Interviewer: The target is the DUF4367 domain-containing protein from Blautia: MSFDYQKNGDVVSFEQQKFNSKLIPSGDIIATVNGTNLYYVHYINKVVSDDYELTEQDKKDQASGKLVFSYDDSASQIDVSQVQSVNWNKDDIQYDLLQIDGKLSAGELADMAKEVINNRR

The starting minibinder is: MTEEELRRFFKENEEFIRALLRSQGVSDEEIERFLDSAEAVIESKGDADEITFRVGDGTLTVRLRQ

Designer: Every structure and outcome here is a computational prediction, and none comes from an assay.

Interviewer: The first trial is E15N, in the binder's first helix. What happens?

Designer: Predicted binding is essentially unchanged, so the starting design remains the baseline. Binder Glu15 only grazes target Glu115 and Asn119, as does the asparagine, so its charge seems to matter little.

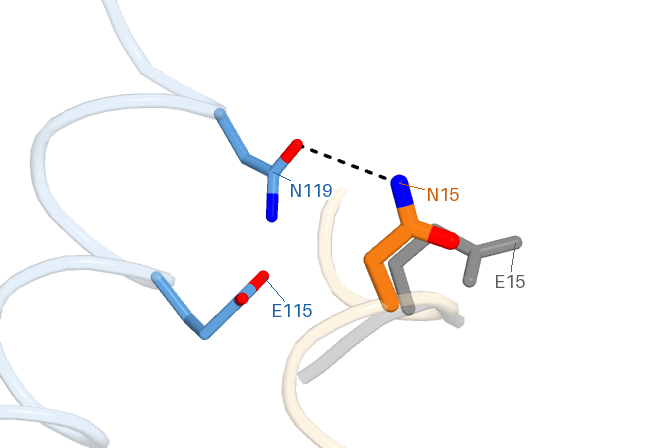
E15N near target Glu115 and Asn119, with the old side chain gray, the new one orange and target residues blue. Dashes in these pictures mark polar contacts in a single prediction; some don't hold up in repeat predictions, and the text doesn't count them.

Interviewer: What about V55Y, in the first strand?

Designer: It is predicted to weaken binding sharply. Binder Val55 makes a backbone hydrogen bond to target Tyr5, whereas the variant has no reliable placement on the target. A bulky ring may not fit here.

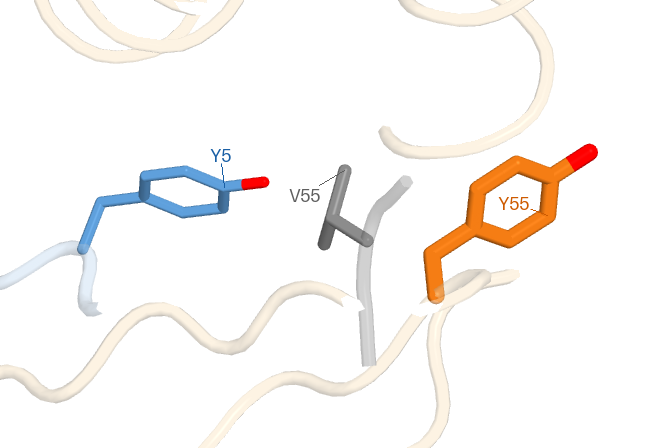
V55Y beside target Tyr5, with the variant laid onto the earlier pose.

Interviewer: And F16W+V26I+D57V+T61H?

Designer: That design is less likely to bind, by the model. Binder Trp16 reaches target Trp88 and Ala113 but loses Met112. Binder Ile26 gains packing on target Tyr5, and His61 on target Asp4 and Gln6. However, binder Asn13 loses its hydrogen bond to target Arg120, perhaps outweighing those gains.

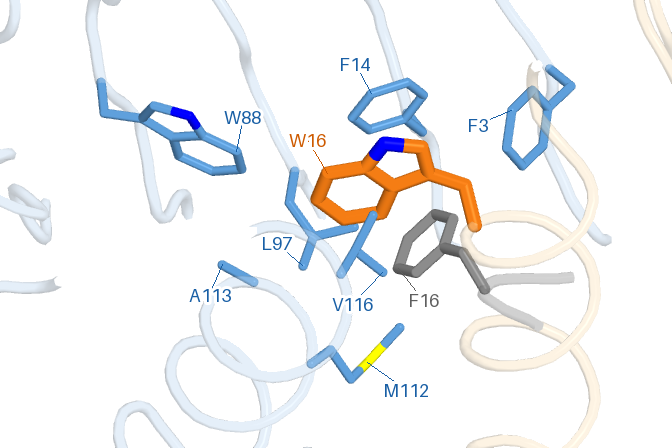
F16W among target Phe3, Phe14, Trp88, Met112, Ala113 and Val116.

Interviewer: How does F16L+R65N fare?

Designer: The pair is predicted to strengthen binding and becomes the baseline. Binder Leu16 gives up target Met112 but keeps Phe3, Phe14 and Val116, a hydrophobic patch that may suit a smaller side chain. Near the binder's tail, Asn65 rests on target Met1, where arginine had no stable contact. Either edit could be responsible.

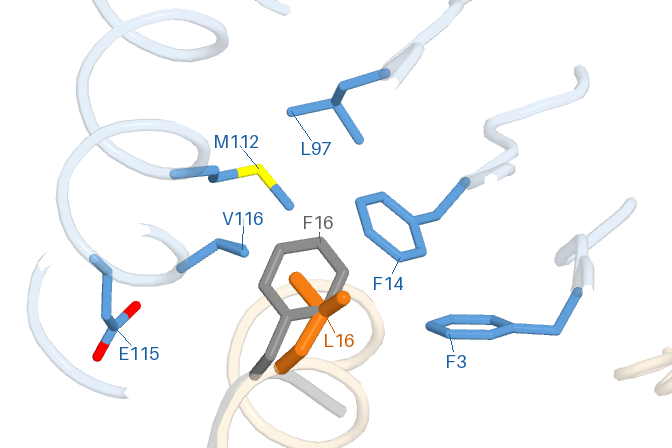
F16L among target Phe3, Phe14, Met112 and Val116.

Interviewer: What does L16H+G56P do?

Designer: Binding becomes far less likely, by the model. Binder His16 touches the same patch with a more polar ring, and Asn13 switches from target Arg120 to Gln16. Binder Pro56, like the glycine, hardly meets the target, but could strain its loop.

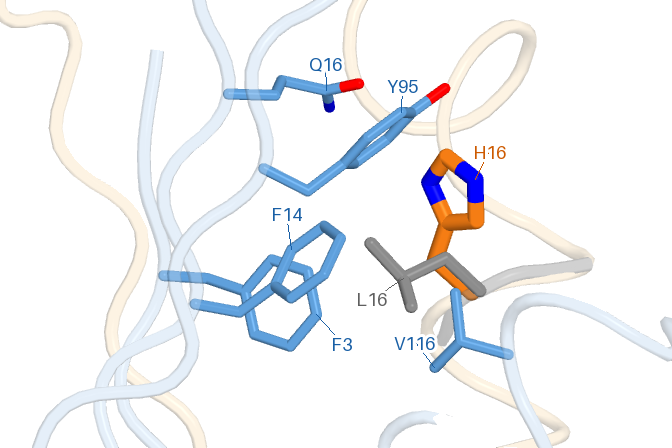
L16H near target Phe3, Phe14 and Val116, with the old binder laid onto the new pose.

Interviewer: And R63S, in the second strand?

Designer: The model sees no real change, and the baseline stays. Binder Ser63 keeps the backbone pairing with target Ser2 and adds another hydrogen bond to it. The backbone seems to matter more than the side chain.

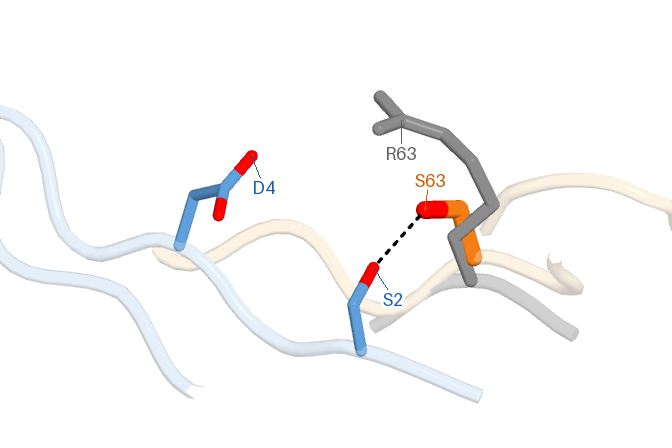
R63S beside target Ser2 and Asp4.

Interviewer: What comes of L6V+F10L+S44E+R54P?

Designer: This set is more likely to bind, by the model, and becomes the baseline. The edited residues' contacts don't explain it: binder Val6 just brushes target Met1, and the others have no lasting contact. The effect may be indirect, as binder Phe9 gains target Ser2 and Leu20 trades target Tyr5 for Leu97.

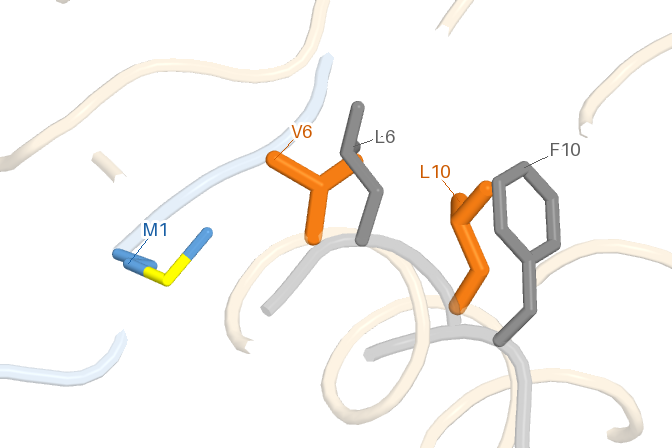
L6V and F10L, with target Met1.

Interviewer: What about S23M+Q24V, late in the first helix?

Designer: They are predicted to weaken binding. Binder Met23 extends beyond target Leu104 to Glu108 and Met112, but the shorter Val24 loses target Val12, keeping only Tyr5. Reach at position 24 may matter, though neither edit appears alone.

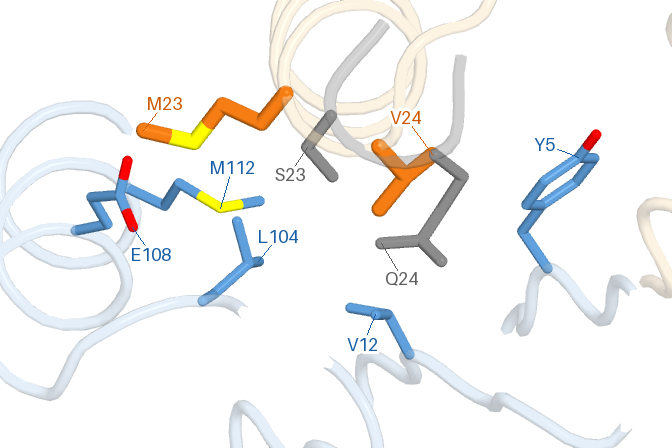
Q24V and S23M near target Tyr5, Val12, Leu104, Glu108 and Met112.

Interviewer: And N13L+G58S?

Designer: The model expects much weaker binding. Binder Leu13 cannot hydrogen-bond to target Arg120 and lies against target Met1 and Phe3 instead. Binder Ser58 adds a side chain against target Tyr5 and Lys7, where glycine used its backbone. The pose shifts, and binder Phe9 loses target Ser2 and Phe3.

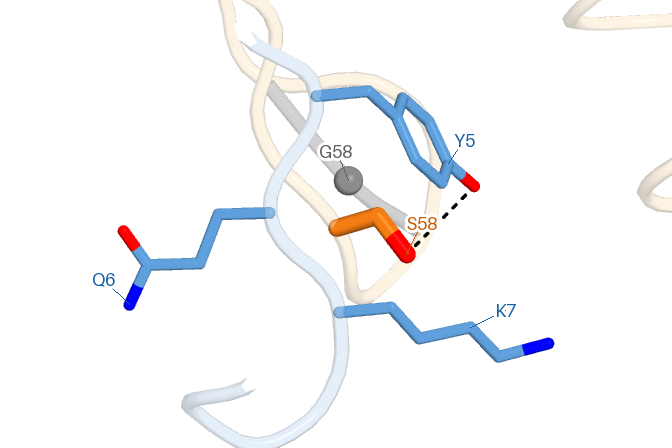
G58S beside target Tyr5, Gln6 and Lys7, with the old binder laid onto the new pose.

Interviewer: How does L20K+L21I+Q24L+V62L turn out?

Designer: Predicted binding holds level, so the baseline stays. Binder Lys20 still lies along target Phe3 and Val12 while hydrogen-bonding to the backbone of target Ser13 and Leu98. Binder Ile21 keeps target Tyr5, Leu24 keeps target Tyr5 and Val12, and Leu62 meets target Met1 and Phe3. Binder Asn65 loses its bond to target Met1, so gains and losses may cancel.

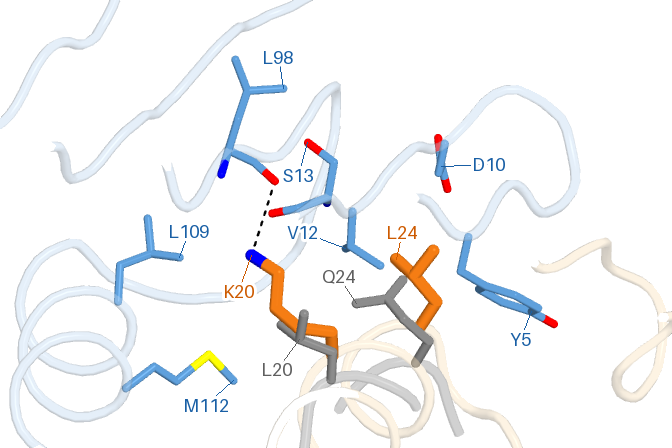
L20K and Q24L near target Tyr5, Asp10, Val12, Ser13 and Leu98.

Interviewer: What about N13M+I17L+Q24E+V62Q?

Designer: These are predicted to weaken binding greatly. Binder Met13 forfeits the bond to target Arg120, and Phe9 again loses target Ser2 and Phe3, suggesting that position 13 helps seat the helix. Binder Leu17 keeps target Phe3, but Glu24 loses target Val12 and polar Gln62 sits near that same Phe3, so blame may be shared.

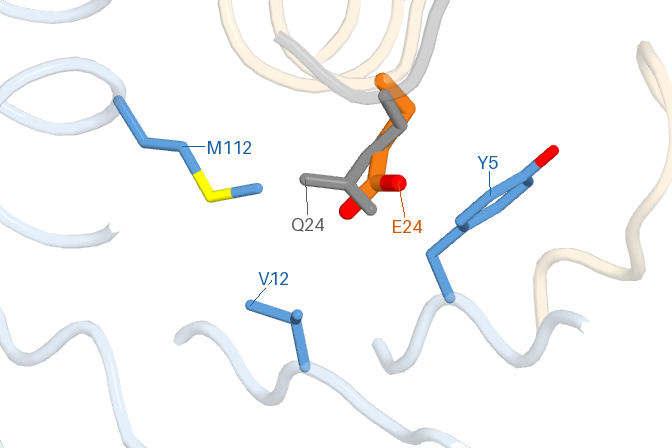
Q24E near target Tyr5, Val12 and Met112, with the old binder laid onto the new pose.

Interviewer: And F9W+E12Y+L16W+R63T?

Designer: The result is far less likely to bind, by the model. Binder Tyr12 gains packing on target Arg120, but Trp9 loses target Gln16 and Thr63 loses a salt bridge to target Asp4. Binder Trp16 reaches target Leu97 while Leu20 loses both that residue and target Phe3, which suggests crowding.

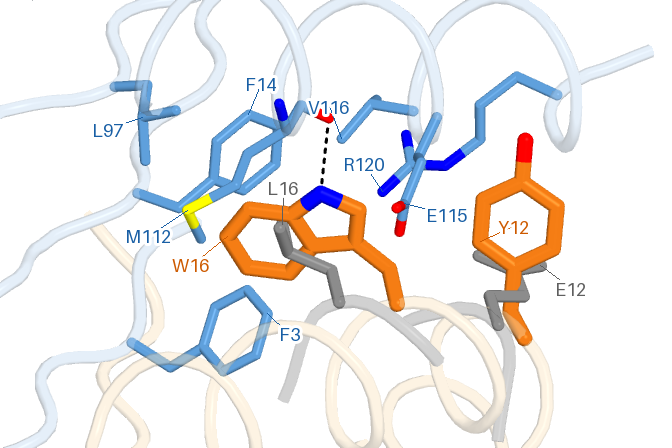
L16W and E12Y near target Phe3, Phe14, Leu97, Val116 and Arg120.

Interviewer: What does S23A do?

Designer: It leaves predicted binding about the same and is not kept. Binder Ala23 touches target Leu104 as the serine does, so the hydroxyl appears dispensable.

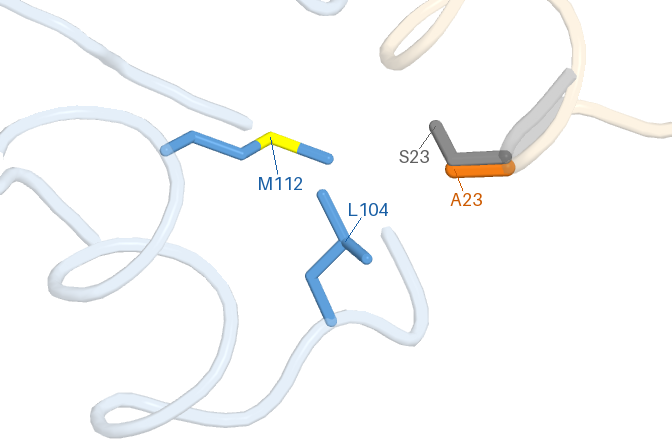
S23A near target Leu104 and Met112.

Interviewer: And I17V+V55A+L60F+R63T?

Designer: The model rates it level with the baseline, which stays. Binder Val17 and Phe60 still rest on target Phe3, and Ala55 preserves the backbone bond to target Tyr5. Binder Thr63 keeps its pairing with target Ser2, so the lost salt bridge to target Asp4 seems inessential.

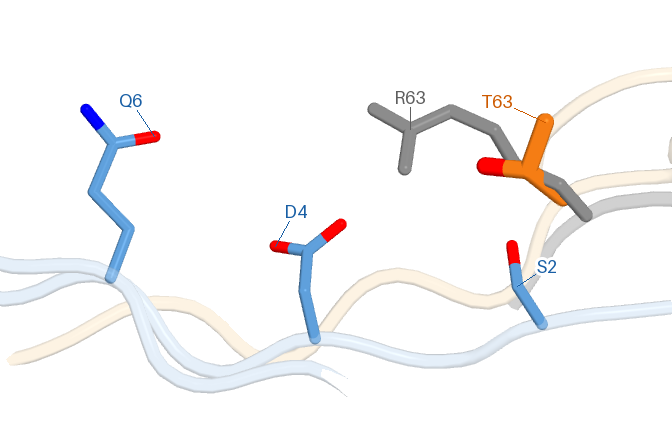
R63T beside target Ser2, Asp4 and Gln6.

Interviewer: How about L60I+V62Y+R63T+N65M?

Designer: Predicted binding drops steeply. Binder Met65 loses the asparagine's hydrogen bonds to the backbone of target Met1, Ser2 and Gln16. Binder Ile60 and Tyr62 both contact target Phe3, while Leu16 loses it. Since R63T is tolerated in the previous combination, the missing bonds or the tyrosine's bulk are likelier causes.

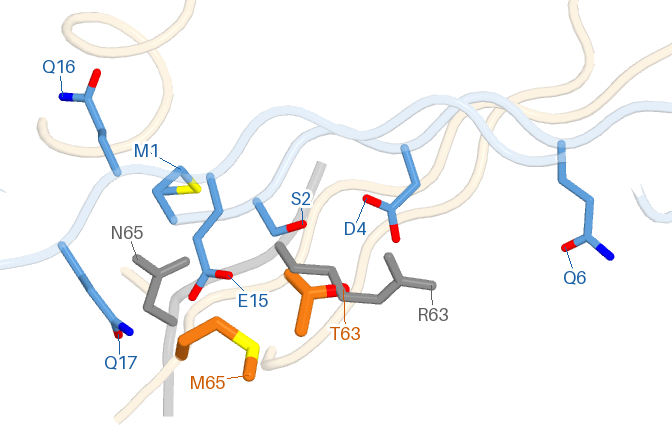
N65M and R63T near target Met1, Ser2, Asp4, Glu15 and Gln16.

Interviewer: What happens with L16Y+L20Q+L60R+L64M?

Designer: Binding is much less likely, by the model, and no trustworthy pose emerges. In the baseline, binder Leu16, Leu20 and Leu60 all cover target Phe3, while Leu64 only skims target Met1. Making those first three more polar together plausibly disrupts the hydrophobic core of the interface.

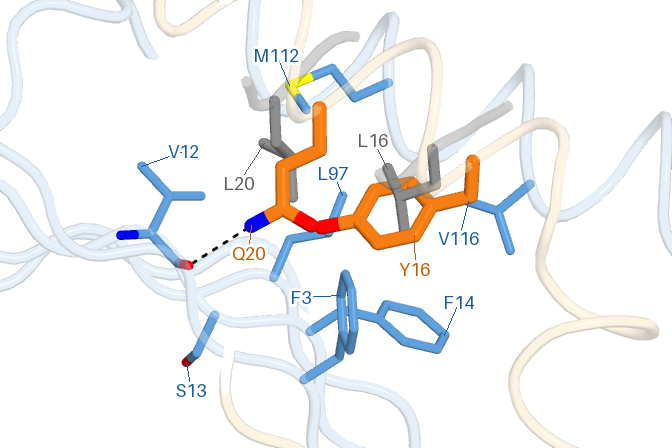
L16Y and L20Q with target Phe3, Val12, Phe14, Leu97, Met112 and Val116.

Interviewer: And A19H, in the first helix?

Designer: It is predicted to strengthen binding and becomes the baseline. Binder Ala19 scarcely reaches target Met112, whereas histidine packs against target Met112 and Glu115 and hydrogen-bonds to the latter. A polar ring seems to suit this partly hydrophobic, partly acidic spot, even though binder Leu20 loses target Leu97 and Met112.

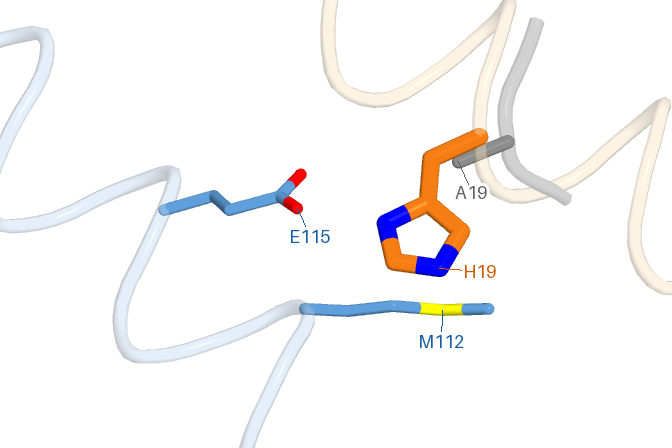
A19H beside target Met112 and Glu115.

Interviewer: What about E15N+L20V?

Designer: Predicted binding hardly moves, and the baseline stays. Binder Asn15 remains at the fringe, near target Glu115 and Asn119. Binder Val20 keeps target Phe3 and Val12 and adds Met112, so a smaller hydrophobic residue apparently suffices.

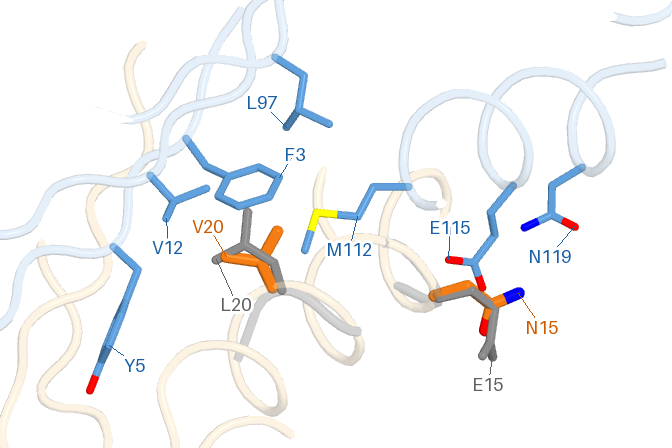
L20V and E15N near target Phe3, Val12, Met112, Glu115 and Asn119.

Interviewer: Which design comes out best overall?

Designer: The one carrying L6V+F10L+F16L+A19H+S44E+R54P+R65N, which is far more likely to bind than the start, by the model. Its sequence is: MTEEEVRRFLKENEELIRHLLRSQGVSDEEIERFLDSAEAVIEEKGDADEITFPVGDGTLTVRLNQ

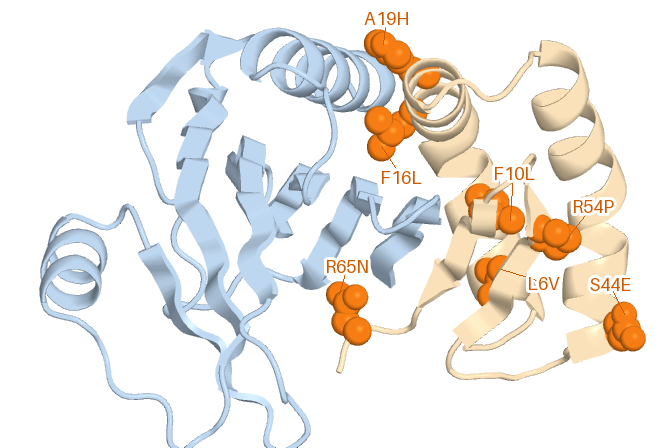
The final complex, with the target pale blue, the binder pale orange and side chains that differ from the start as orange spheres.

Interviewer: What does this target want from a binder?

Designer: The predictions favor a strand paired with the target's first strand, through the backbones of binder Thr59, Thr61 and Arg63. Beside it, binder Phe9, Leu16, Ile17, Leu20 and Leu60 cover target Phe3, while Leu21, Gln24, Val26 and Val55 meet target Tyr5. These positions mostly suit nonpolar side chains, with leucine favored at 16, a small residue at 55, and enough reach at 24 to touch target Val12.

Around that core, the predictions favor hydrogen-bonding side chains: binder Asn13 for target Arg120, His19 for target Glu115, and Asn65 for the backbone of target Met1 and Gln16. Binder positions 15 and 63 look permissive.

They argue against tyrosine at binder position 55. Less certainly, because those edits come in groups, they disfavor tryptophan or polar rings at 16, hydrophobic replacements at 13 or 65, and making several core residues polar at once.